Stepwise mutation of a nanobody against a CRM domain-containing protein

The target was a CRM domain-containing protein from Desulfurococcaceae.

Target sequence: MRKKERKVGEVLSEPARVRLGKNGINENVLNEIKRHLDEEKIIKVKVLKSLIKMGYEVNQVAEEVASALNAEIIDVRGHTFTLRSKPKRS

Starting nanobody, numbered sequentially along the chain: QVQLQESGGGLVQAGGSLRLSCAASGRISRIVNMGWYRQAPGKERELVATIYNAGSIYYADSVRGRFTIARDNAKNTVYLQMNSLNPEDTAVYYCNAFFLNEVSGRFKTYWGQGTQVTVSS

Predicted structure:
Amino acid sequence: MRKKERKVGEVLSEPARVRLGKNGINENVLNEIKRHLDEEKIIKVKVLKSLIKMGYEVNQVAEEVASALNAEIIDVRGHTFTLRSKPKRS
Amino acid sequence: QVQLQESGGGLVQAGGSLRLSCAASGRISRIVNMGWYRQAPGKERELVATIYNAGSIYYADSVRGRFTIARDNAKNTVYLQMNSLNPEDTAVYYCNAFFLNEVSGRFKTYWGQGTQVTVSS
């Protein structure tokens, strides 16, 4: 069974699928990001200003989410980052 | 199956120090973060400090410079060194851990039962 493949350019031109707000990297949002990666292999995430005001930096949030999900960061721009699934032997 | 065991709370004079420990046991994988929250009577539970898997550390403004969080990955244990304590630090301190629950396949948040820290003036 083949999962839907998306081109990076398509994802980068679309609105973010998931937003991280003042509740940070929590159960609901992390499992939602994981679901998108499992199903579509790529996801764009937006870091809302409310989280940034708490002292979080977009690059650091991207690193922590990618590490937790064993995913590759393929873009960081503005207040968004985009992840792609790694092969299981990363 | 996963349990968080806190220790190190107690009564201390203002200006003193305490070190809290929290050990996580059970099957643990893909840790997102471990850390500490606190709740004083009549107040909302608030973040004190957390350390993320990739090494990012965040502190509440009220404890920055006085508290230090560290993690021992070999023991799945997080520590909170609390220096220069003042009465406003009096609260129940809760260990918190966020990681993959292997049975459900979902990331889940786990909480300890809390340890009392009381700072007398």
């Amino acid at each position: 069974m083949r999962k839907k493949e998306r081109k990076v350019g398509e994802v980068l031109s679309e609105p973010a699928r998931v937003r991280l707000g003042k509740n940070g990297i929590n159960e609901n949002v992390l499992n939602e990001i994981k679901r998108h990666l499992d199903e579509e292999k790529i996801i764009k995430v937006k870091v809302l200003k409310s989280l940034i005001k708490m002292g979080y930096e977009v690059n650091q949030v991207a690193e922590e989410v990618a590490s937790a999900l064993n995913a590759e960061i393929i873009d960081v721009r503005g207040h968004t980052f985009t992840l792609r699934s790694k092969p299981k032997r990363s | 199956q996963v349990q968080l065991q806190e220790s190190g709370g107690g009564l201390v004079q203002a200006g003193g120090s305490l070190r809290l420990s929290c050990a996580a046991s059970g099957r643990i994988s893909r840790i997102v973060n471990m850390g500490w929250y606190r709740q004083a009577p009549g107040k909302e539970r608030e973040l004190v400090a957390t350390i993320y898997n990739a090494g990012s550390i965040y502190y509440a403004d009220s404890v920055r410079g006085r508290f230090t969080i560290a993690r021992d990955n070999a023991k799945n244990t997080v520590y909170l060194q609390m220096n220069s304590l003042n009465p406003e630090d009096t609260a129940v301190y809760y260990c918190n851990a966020f990681f993959l629950n292997e049975v459900s396949g979902r990331f889940k948040t786990y909480w300890g039962q809390g340890t009392q820290v009381t700072v007398s003036s």

All structures and effects on binding described here were computed, and none has been measured in an experiment.

Step 1 changed F to Y at position 98, in the binder's CDR3, where the phenylalanine lay against target residues I25, N26, E27 and L30. The mutation was expected to reduce affinity and was discarded. The tyrosine kept I25 and N26 but lost E27 and L30, and several contacts shifted elsewhere. Its added hydroxyl may have fitted poorly against this partly nonpolar patch.

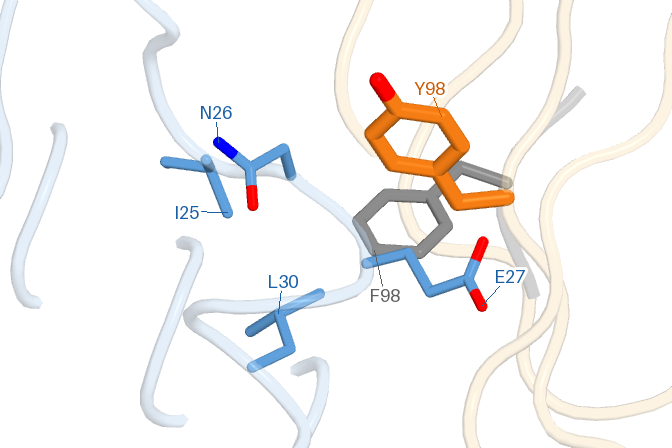
F to Y at position 98, with the old side chain in gray, the new one in orange and target I25, N26, E27 and L30 in blue. These views use one predicted model apiece and draw its polar contacts as dashes; only those that persist from model to model count as bonds in the text.

Step 2 changed F to Y at position 107 of CDR3. The original ring touched target L30, K34 and L69, while its backbone formed a hydrogen bond with target N31. Predicted affinity was about the same, so F107 stayed. The tyrosine preserved these contacts and added a hydrogen bond to the backbone of target A68, suggesting room for a hydroxyl but little benefit from it.

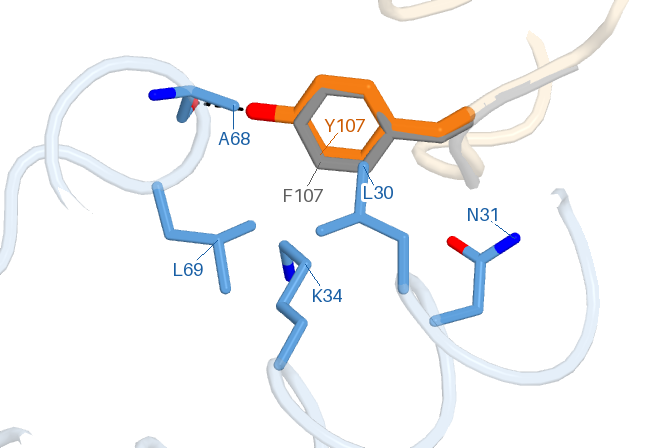
F to Y at position 107, with target L30, N31, K34, A68 and L69.

Step 3 changed F to S at position 107, removing the ring that met target L30, K34 and L69. This was expected to reduce affinity greatly, and the mutation was dropped. The variant could not be placed reliably on the target, leaving its contacts unknown. A small polar side chain probably could not cover the two leucines as the ring had.

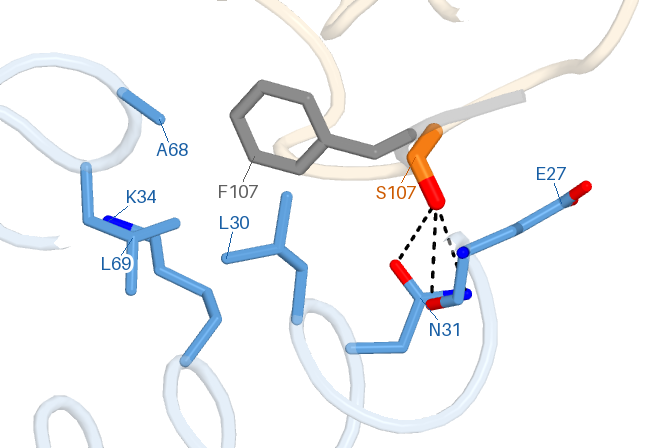
F to S at position 107, with target residues including L30, K34 and L69.

In step 4, the mutation was R to Y at position 106, a CDR3 residue that rested against target N31. It was expected to leave affinity essentially unchanged and was not kept. The tyrosine also met N31, and binder F107 gained contact with target A68. The positive charge of the arginine therefore appeared dispensable.

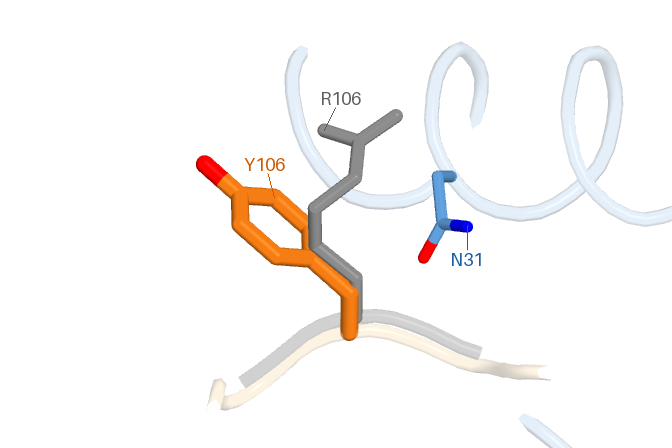
R to Y at position 106, beside target N31.

Step 5 changed F to I at position 107, putting a branched aliphatic side chain where the ring had touched target L30, K34 and L69. A large reduction in affinity was expected, and F107 was retained. The isoleucine reached target L30, N31 and L69 but not K34. Nearby, binder F98 lost target L30, binder R106 lost target N31, and binder T109 lost its side-chain hydrogen bond to target E27. Hydrophobicity alone seemed insufficient, perhaps because a flat aromatic ring also helped seat the surrounding loop.

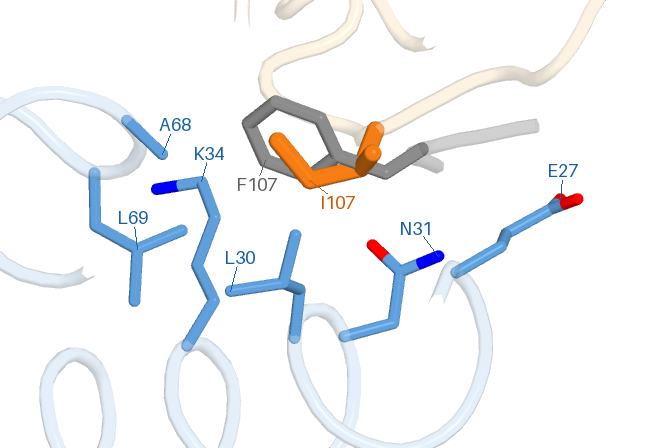
F to I at position 107, with target residues including L30, N31, K34 and L69.

Step 6 changed M to R at position 34, a CDR1 residue with no consistent target contact. The mutation was expected to enhance affinity, and this variant became the best design so far. The arginine made no lasting contact either, although the backbone of binder G105 gained a hydrogen bond to target K34. An indirect effect on loop position was possible, but the contacts did not establish a cause.

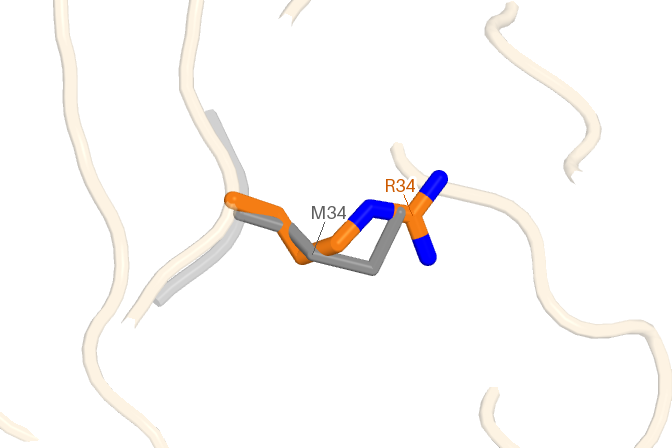
M to R at position 34, with no target residue near enough to be shown.

With R34 in place, step 7 changed Y to R at position 52 of CDR2. The tyrosine had lain against target I25, Y56 and E64 and hydrogen-bonded to Y56. Affinity was expected to fall sharply, so the mutation was rejected. The arginine formed a salt bridge with E64 but lost I25 and the hydrogen bond to Y56. The backbones of binder A54 and G55 also lost their bonds to E64, and binder V32 left target L30. The new charge pair apparently could not compensate for the disrupted packing and backbone bonds.

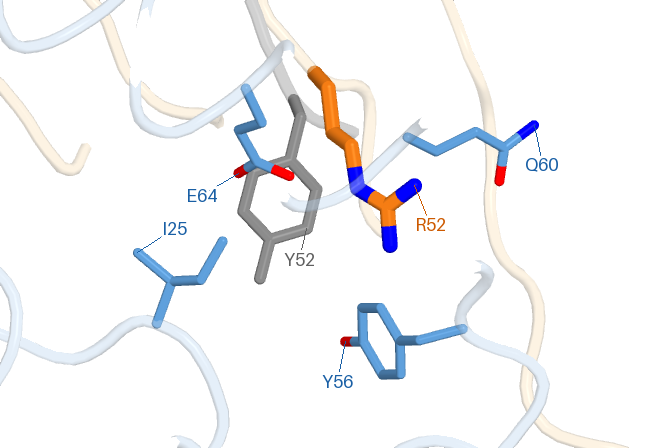
Y to R at position 52, with target I25, Y56, Q60 and E64.

Step 8 changed N to L at position 33 of CDR1, where the asparagine only grazed target I25. This mutation was expected to reduce affinity and was set aside. The leucine made equally marginal contact with I25, so the interface offered no clear explanation.

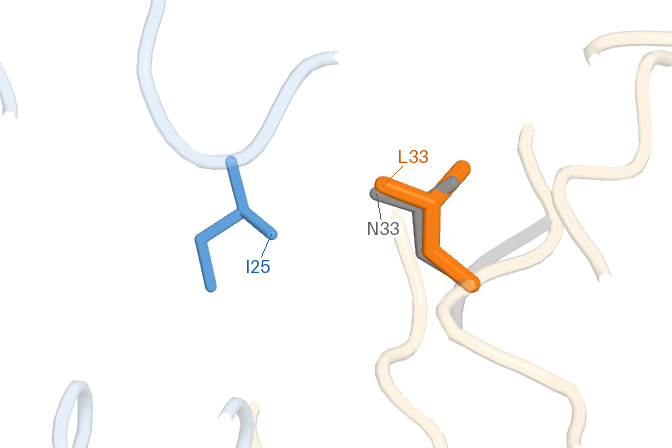
N to L at position 33, near target I25.

Step 9 changed A to L at position 54 of CDR2, whose backbone was hydrogen-bonded to target E64. Enhanced affinity was expected, and L54 joined R34 in the best design so far. The leucine kept the backbone bond and lay against target E63, E64 and S67. Its longer side chain probably covered more of this helix, where even the glutamates offer nonpolar methylene groups for packing.

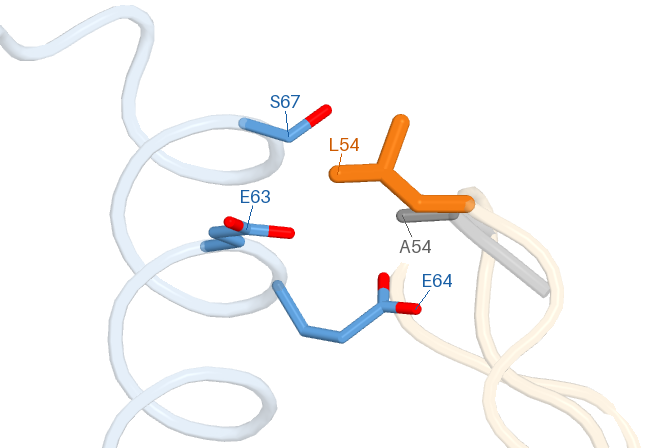
A to L at position 54, with target E63, E64 and S67.

Step 10 combined Y to V at position 52, L to F at position 54, F to L at position 107 and T to K at position 109. In CDR2, Y52 had touched target I25, Y56 and E64, and L54 had touched target E63, E64 and S67. In CDR3, F107 had met target L30, K34 and L69, and T109 had hydrogen-bonded to target E27. Together the mutations were expected to reduce affinity greatly, and none was kept. No dependable model of the complex emerged. Losing two aromatic residues was a plausible cause, but no single mutation could be blamed.

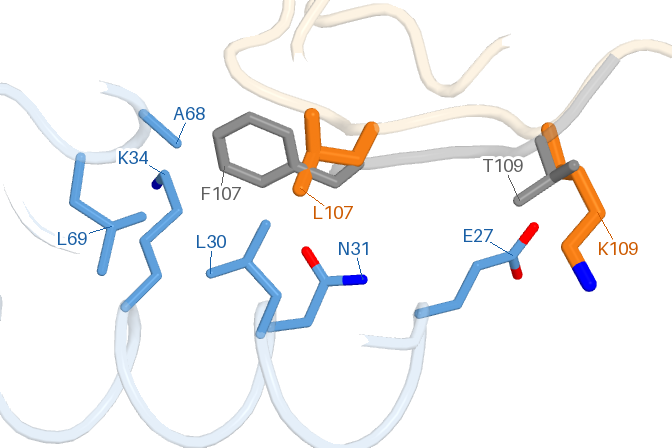
F to L at position 107 and T to K at position 109, overlaid on the earlier design's pose, with target residues including E27, L30, K34 and L69.

Step 11 changed G to L at position 105 of CDR3, which by then only brushed target K34. No appreciable change in affinity was expected, and the glycine remained. The leucine hydrogen-bonded to K34 through its backbone, so its side chain seemed tolerated while contributing little.

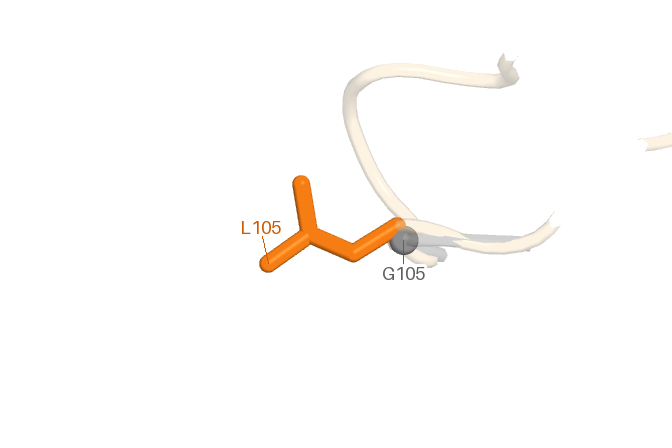
G to L at position 105, with no target residue close enough to be drawn.

In step 12, the mutation was Y to V at position 58, a CDR2 residue lying against target G55 and Y56. Predicted affinity held roughly steady, and the best design so far was unchanged. The valine lost G55 but still reached Y56, suggesting that a smaller hydrophobic side chain was sufficient here.

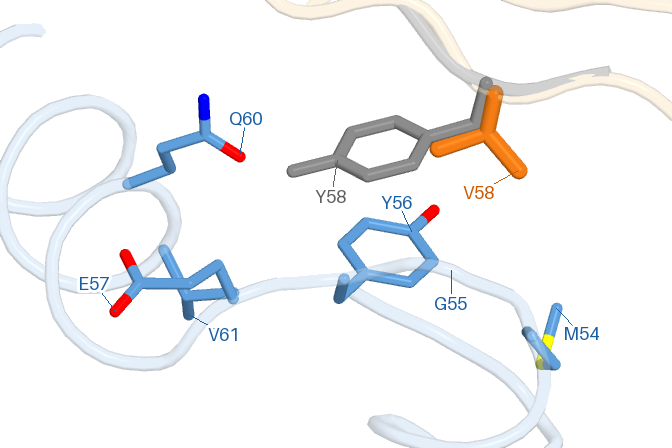
Y to V at position 58, with target residues including M54, G55 and Y56.

Step 13 changed T to G at position 109 of CDR3, where both side chain and backbone hydrogen-bonded to target E27. The mutation was expected to reduce affinity substantially and was discarded. Only the backbone bond survived, and other contacts rearranged, with binder F107 losing target K34. The missing hydroxyl probably mattered, and the flexibility of glycine may also have loosened the loop.

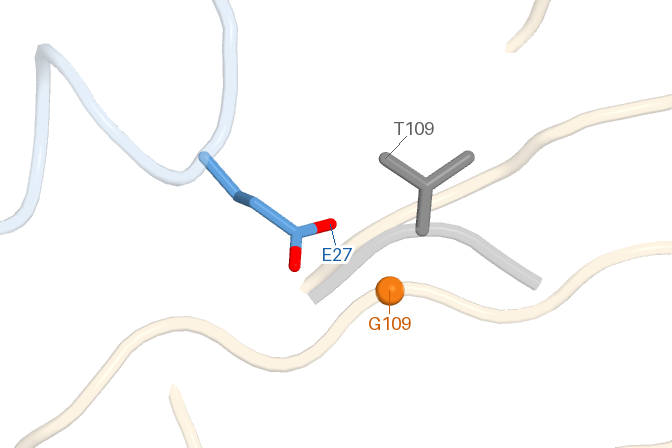
T to G at position 109, beside target E27.

Step 14 combined R to S at position 30, R to M at position 34, L to A at position 54 and S to T at position 104. Binder R30, in CDR1, had hydrogen-bonded to the backbone of target A68, and L54 had covered target E63, E64 and S67. Binder R34 and S104 had no persistent target contacts. The set was expected to reduce affinity greatly and was rejected. The serine lost the bond to A68, the alanine kept only its backbone bond to E64, and positions 34 and 104 still made no stable contact. Reversing two earlier gains probably contributed, although the individual effects were not separated.

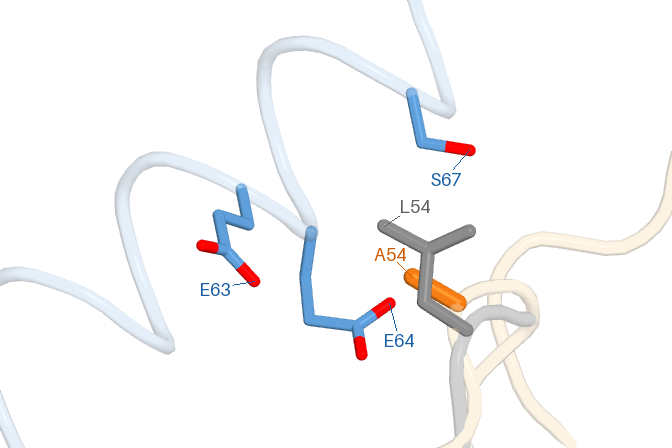
L to A at position 54, with target E63, E64 and S67.

Step 15 changed L to F at position 100, a CDR3 residue without regular target contact. Affinity was expected to stay about level, so L100 was retained. The phenylalanine reached target K34, but touching this flexible lysine apparently added little.

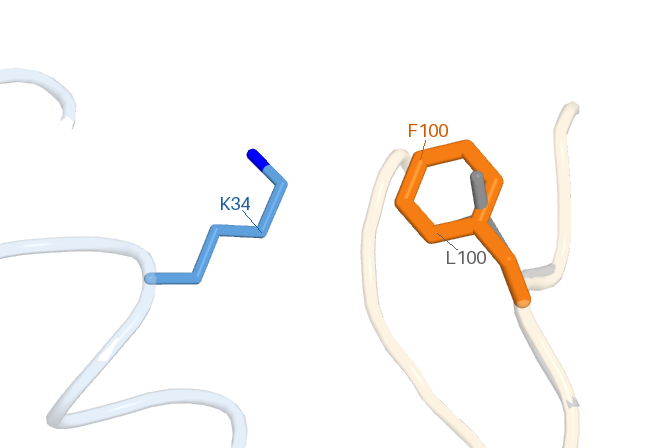
L to F at position 100, beside target K34.

Step 16 combined S to T at position 56, Y to V at position 58, F to L at position 98 and G to L at position 105. Binder S56 had hydrogen-bonded to target E64 through side chain and backbone, and Y58 had met target G55 and Y56. Binder F98 had touched target I25, N26, E27 and L30, while G105 had grazed target K34. The combination was expected to enhance affinity, and all four mutations entered the best design so far.

The threonine kept the bonds to E64 and added contact with target Q60, while the leucine at position 98 retained N26, E27 and L30. The valine still met Y56, and position 105 remained marginal. Binder V32 gained target A68, and binder F107 gained target E27 while losing K34. Because the mutations at positions 58 and 105 had been neutral alone, the benefit may have come from T56, L98 or the combination.

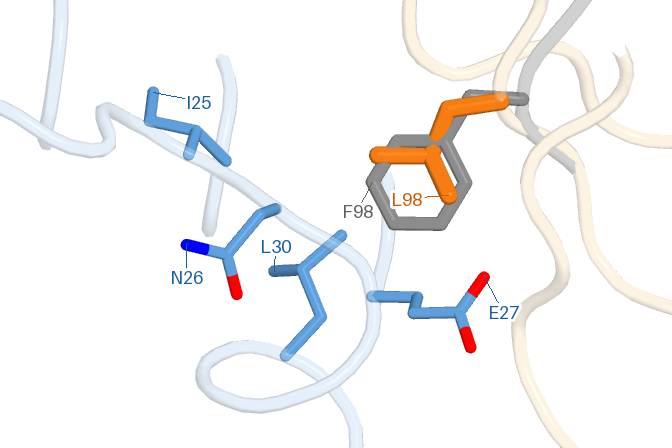
F to L at position 98, with target I25, N26, E27 and L30.

Step 17 changed L to Y at position 54, where the leucine rested on target E63, E64 and S67. Reduced affinity was expected, and L54 stayed. The tyrosine kept E63 and E64 but lost S67, and neighboring binder N53 lost its backbone bond to E64. The larger, rigid ring probably followed the helix surface less well.

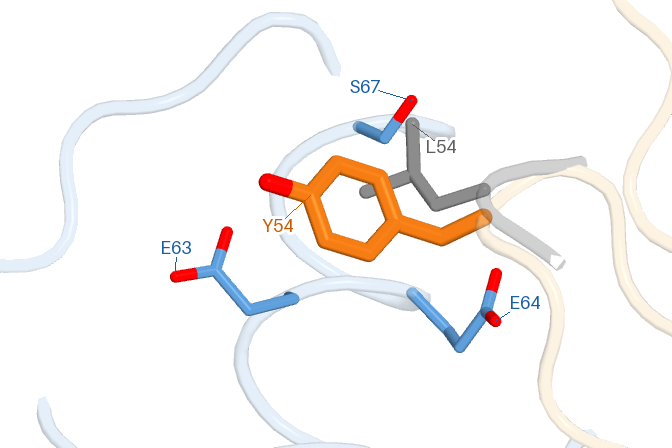
L to Y at position 54, with target E63, E64 and S67.

Step 18 changed Y to D at position 52, replacing the ring that contacted target I25, Y56 and E64. The mutation was expected to reduce affinity and was not adopted. The aspartate lost I25 and Y56 and placed a negative charge near E64, which lost its bonds to the backbones of binder N53 and L54. Repulsion and lost packing probably outweighed new contacts elsewhere, including a hydrogen bond from binder N33 to E64.

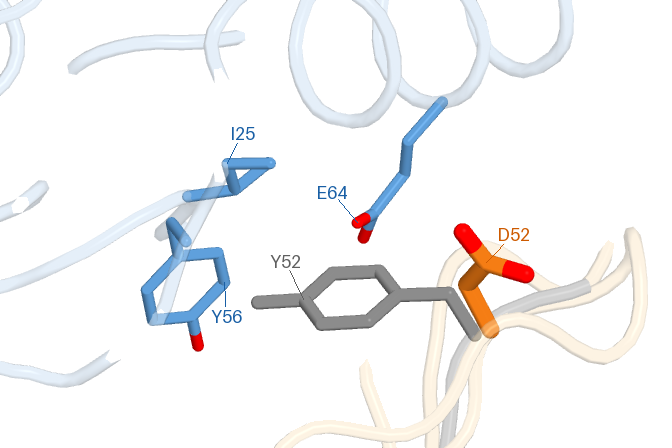
Y to D at position 52, with target I25, Y56 and E64.

The best design overall came from step 16 and differed from the start by R34, L54, T56, V58, L98 and L105. Together these mutations were expected to enhance affinity greatly, and the interface was modeled with confidence.

Final sequence: QVQLQESGGGLVQAGGSLRLSCAASGRISRIVNRGWYRQAPGKERELVATIYNLGTIVYADSVRGRFTIARDNAKNTVYLQMNSLNPEDTAVYYCNALFLNEVSLRFKTYWGQGTQVTVSS

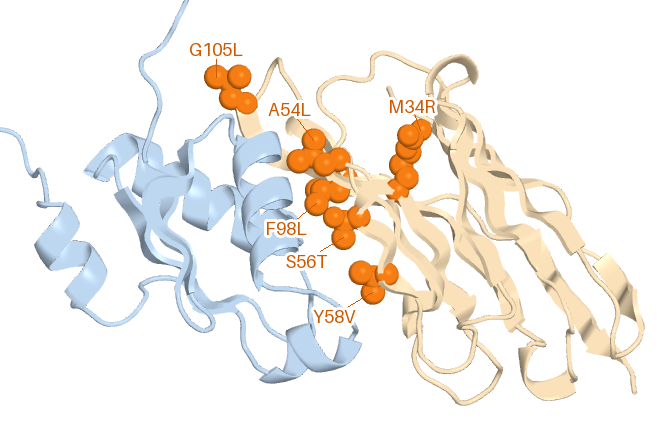
The final complex, with the target in pale blue, the binder in pale orange and the side chains that differ from the start as orange spheres.

The predictions favored a binder that engaged two target helices and their adjoining loops. Around target E64, they favored backbone hydrogen bonds from binder positions 53 to 56, a small hydroxyl-bearing residue at position 56, leucine at position 54 along the helix, and tyrosine at position 52 against target I25 and Y56. Around target E27 and L30, they favored an aromatic ring at binder position 107, which also reached target L69, threonine at position 109 to bond with E27, and a nonpolar leucine or phenylalanine at position 98. Arginine at binder position 34 was preferred despite having no consistent target contact, while positions 58, 100, 105 and 106 tolerated the substitutions tried.

The predictions disfavored either charge at binder position 52, serine or isoleucine at 107, glycine at 109, tyrosine at 54 or 98, and leucine at 33. An added hydrogen bond or salt bridge did not in itself raise expected affinity, and the models favored extending the packing while preserving the hydrogen bonds to target E27 and E64.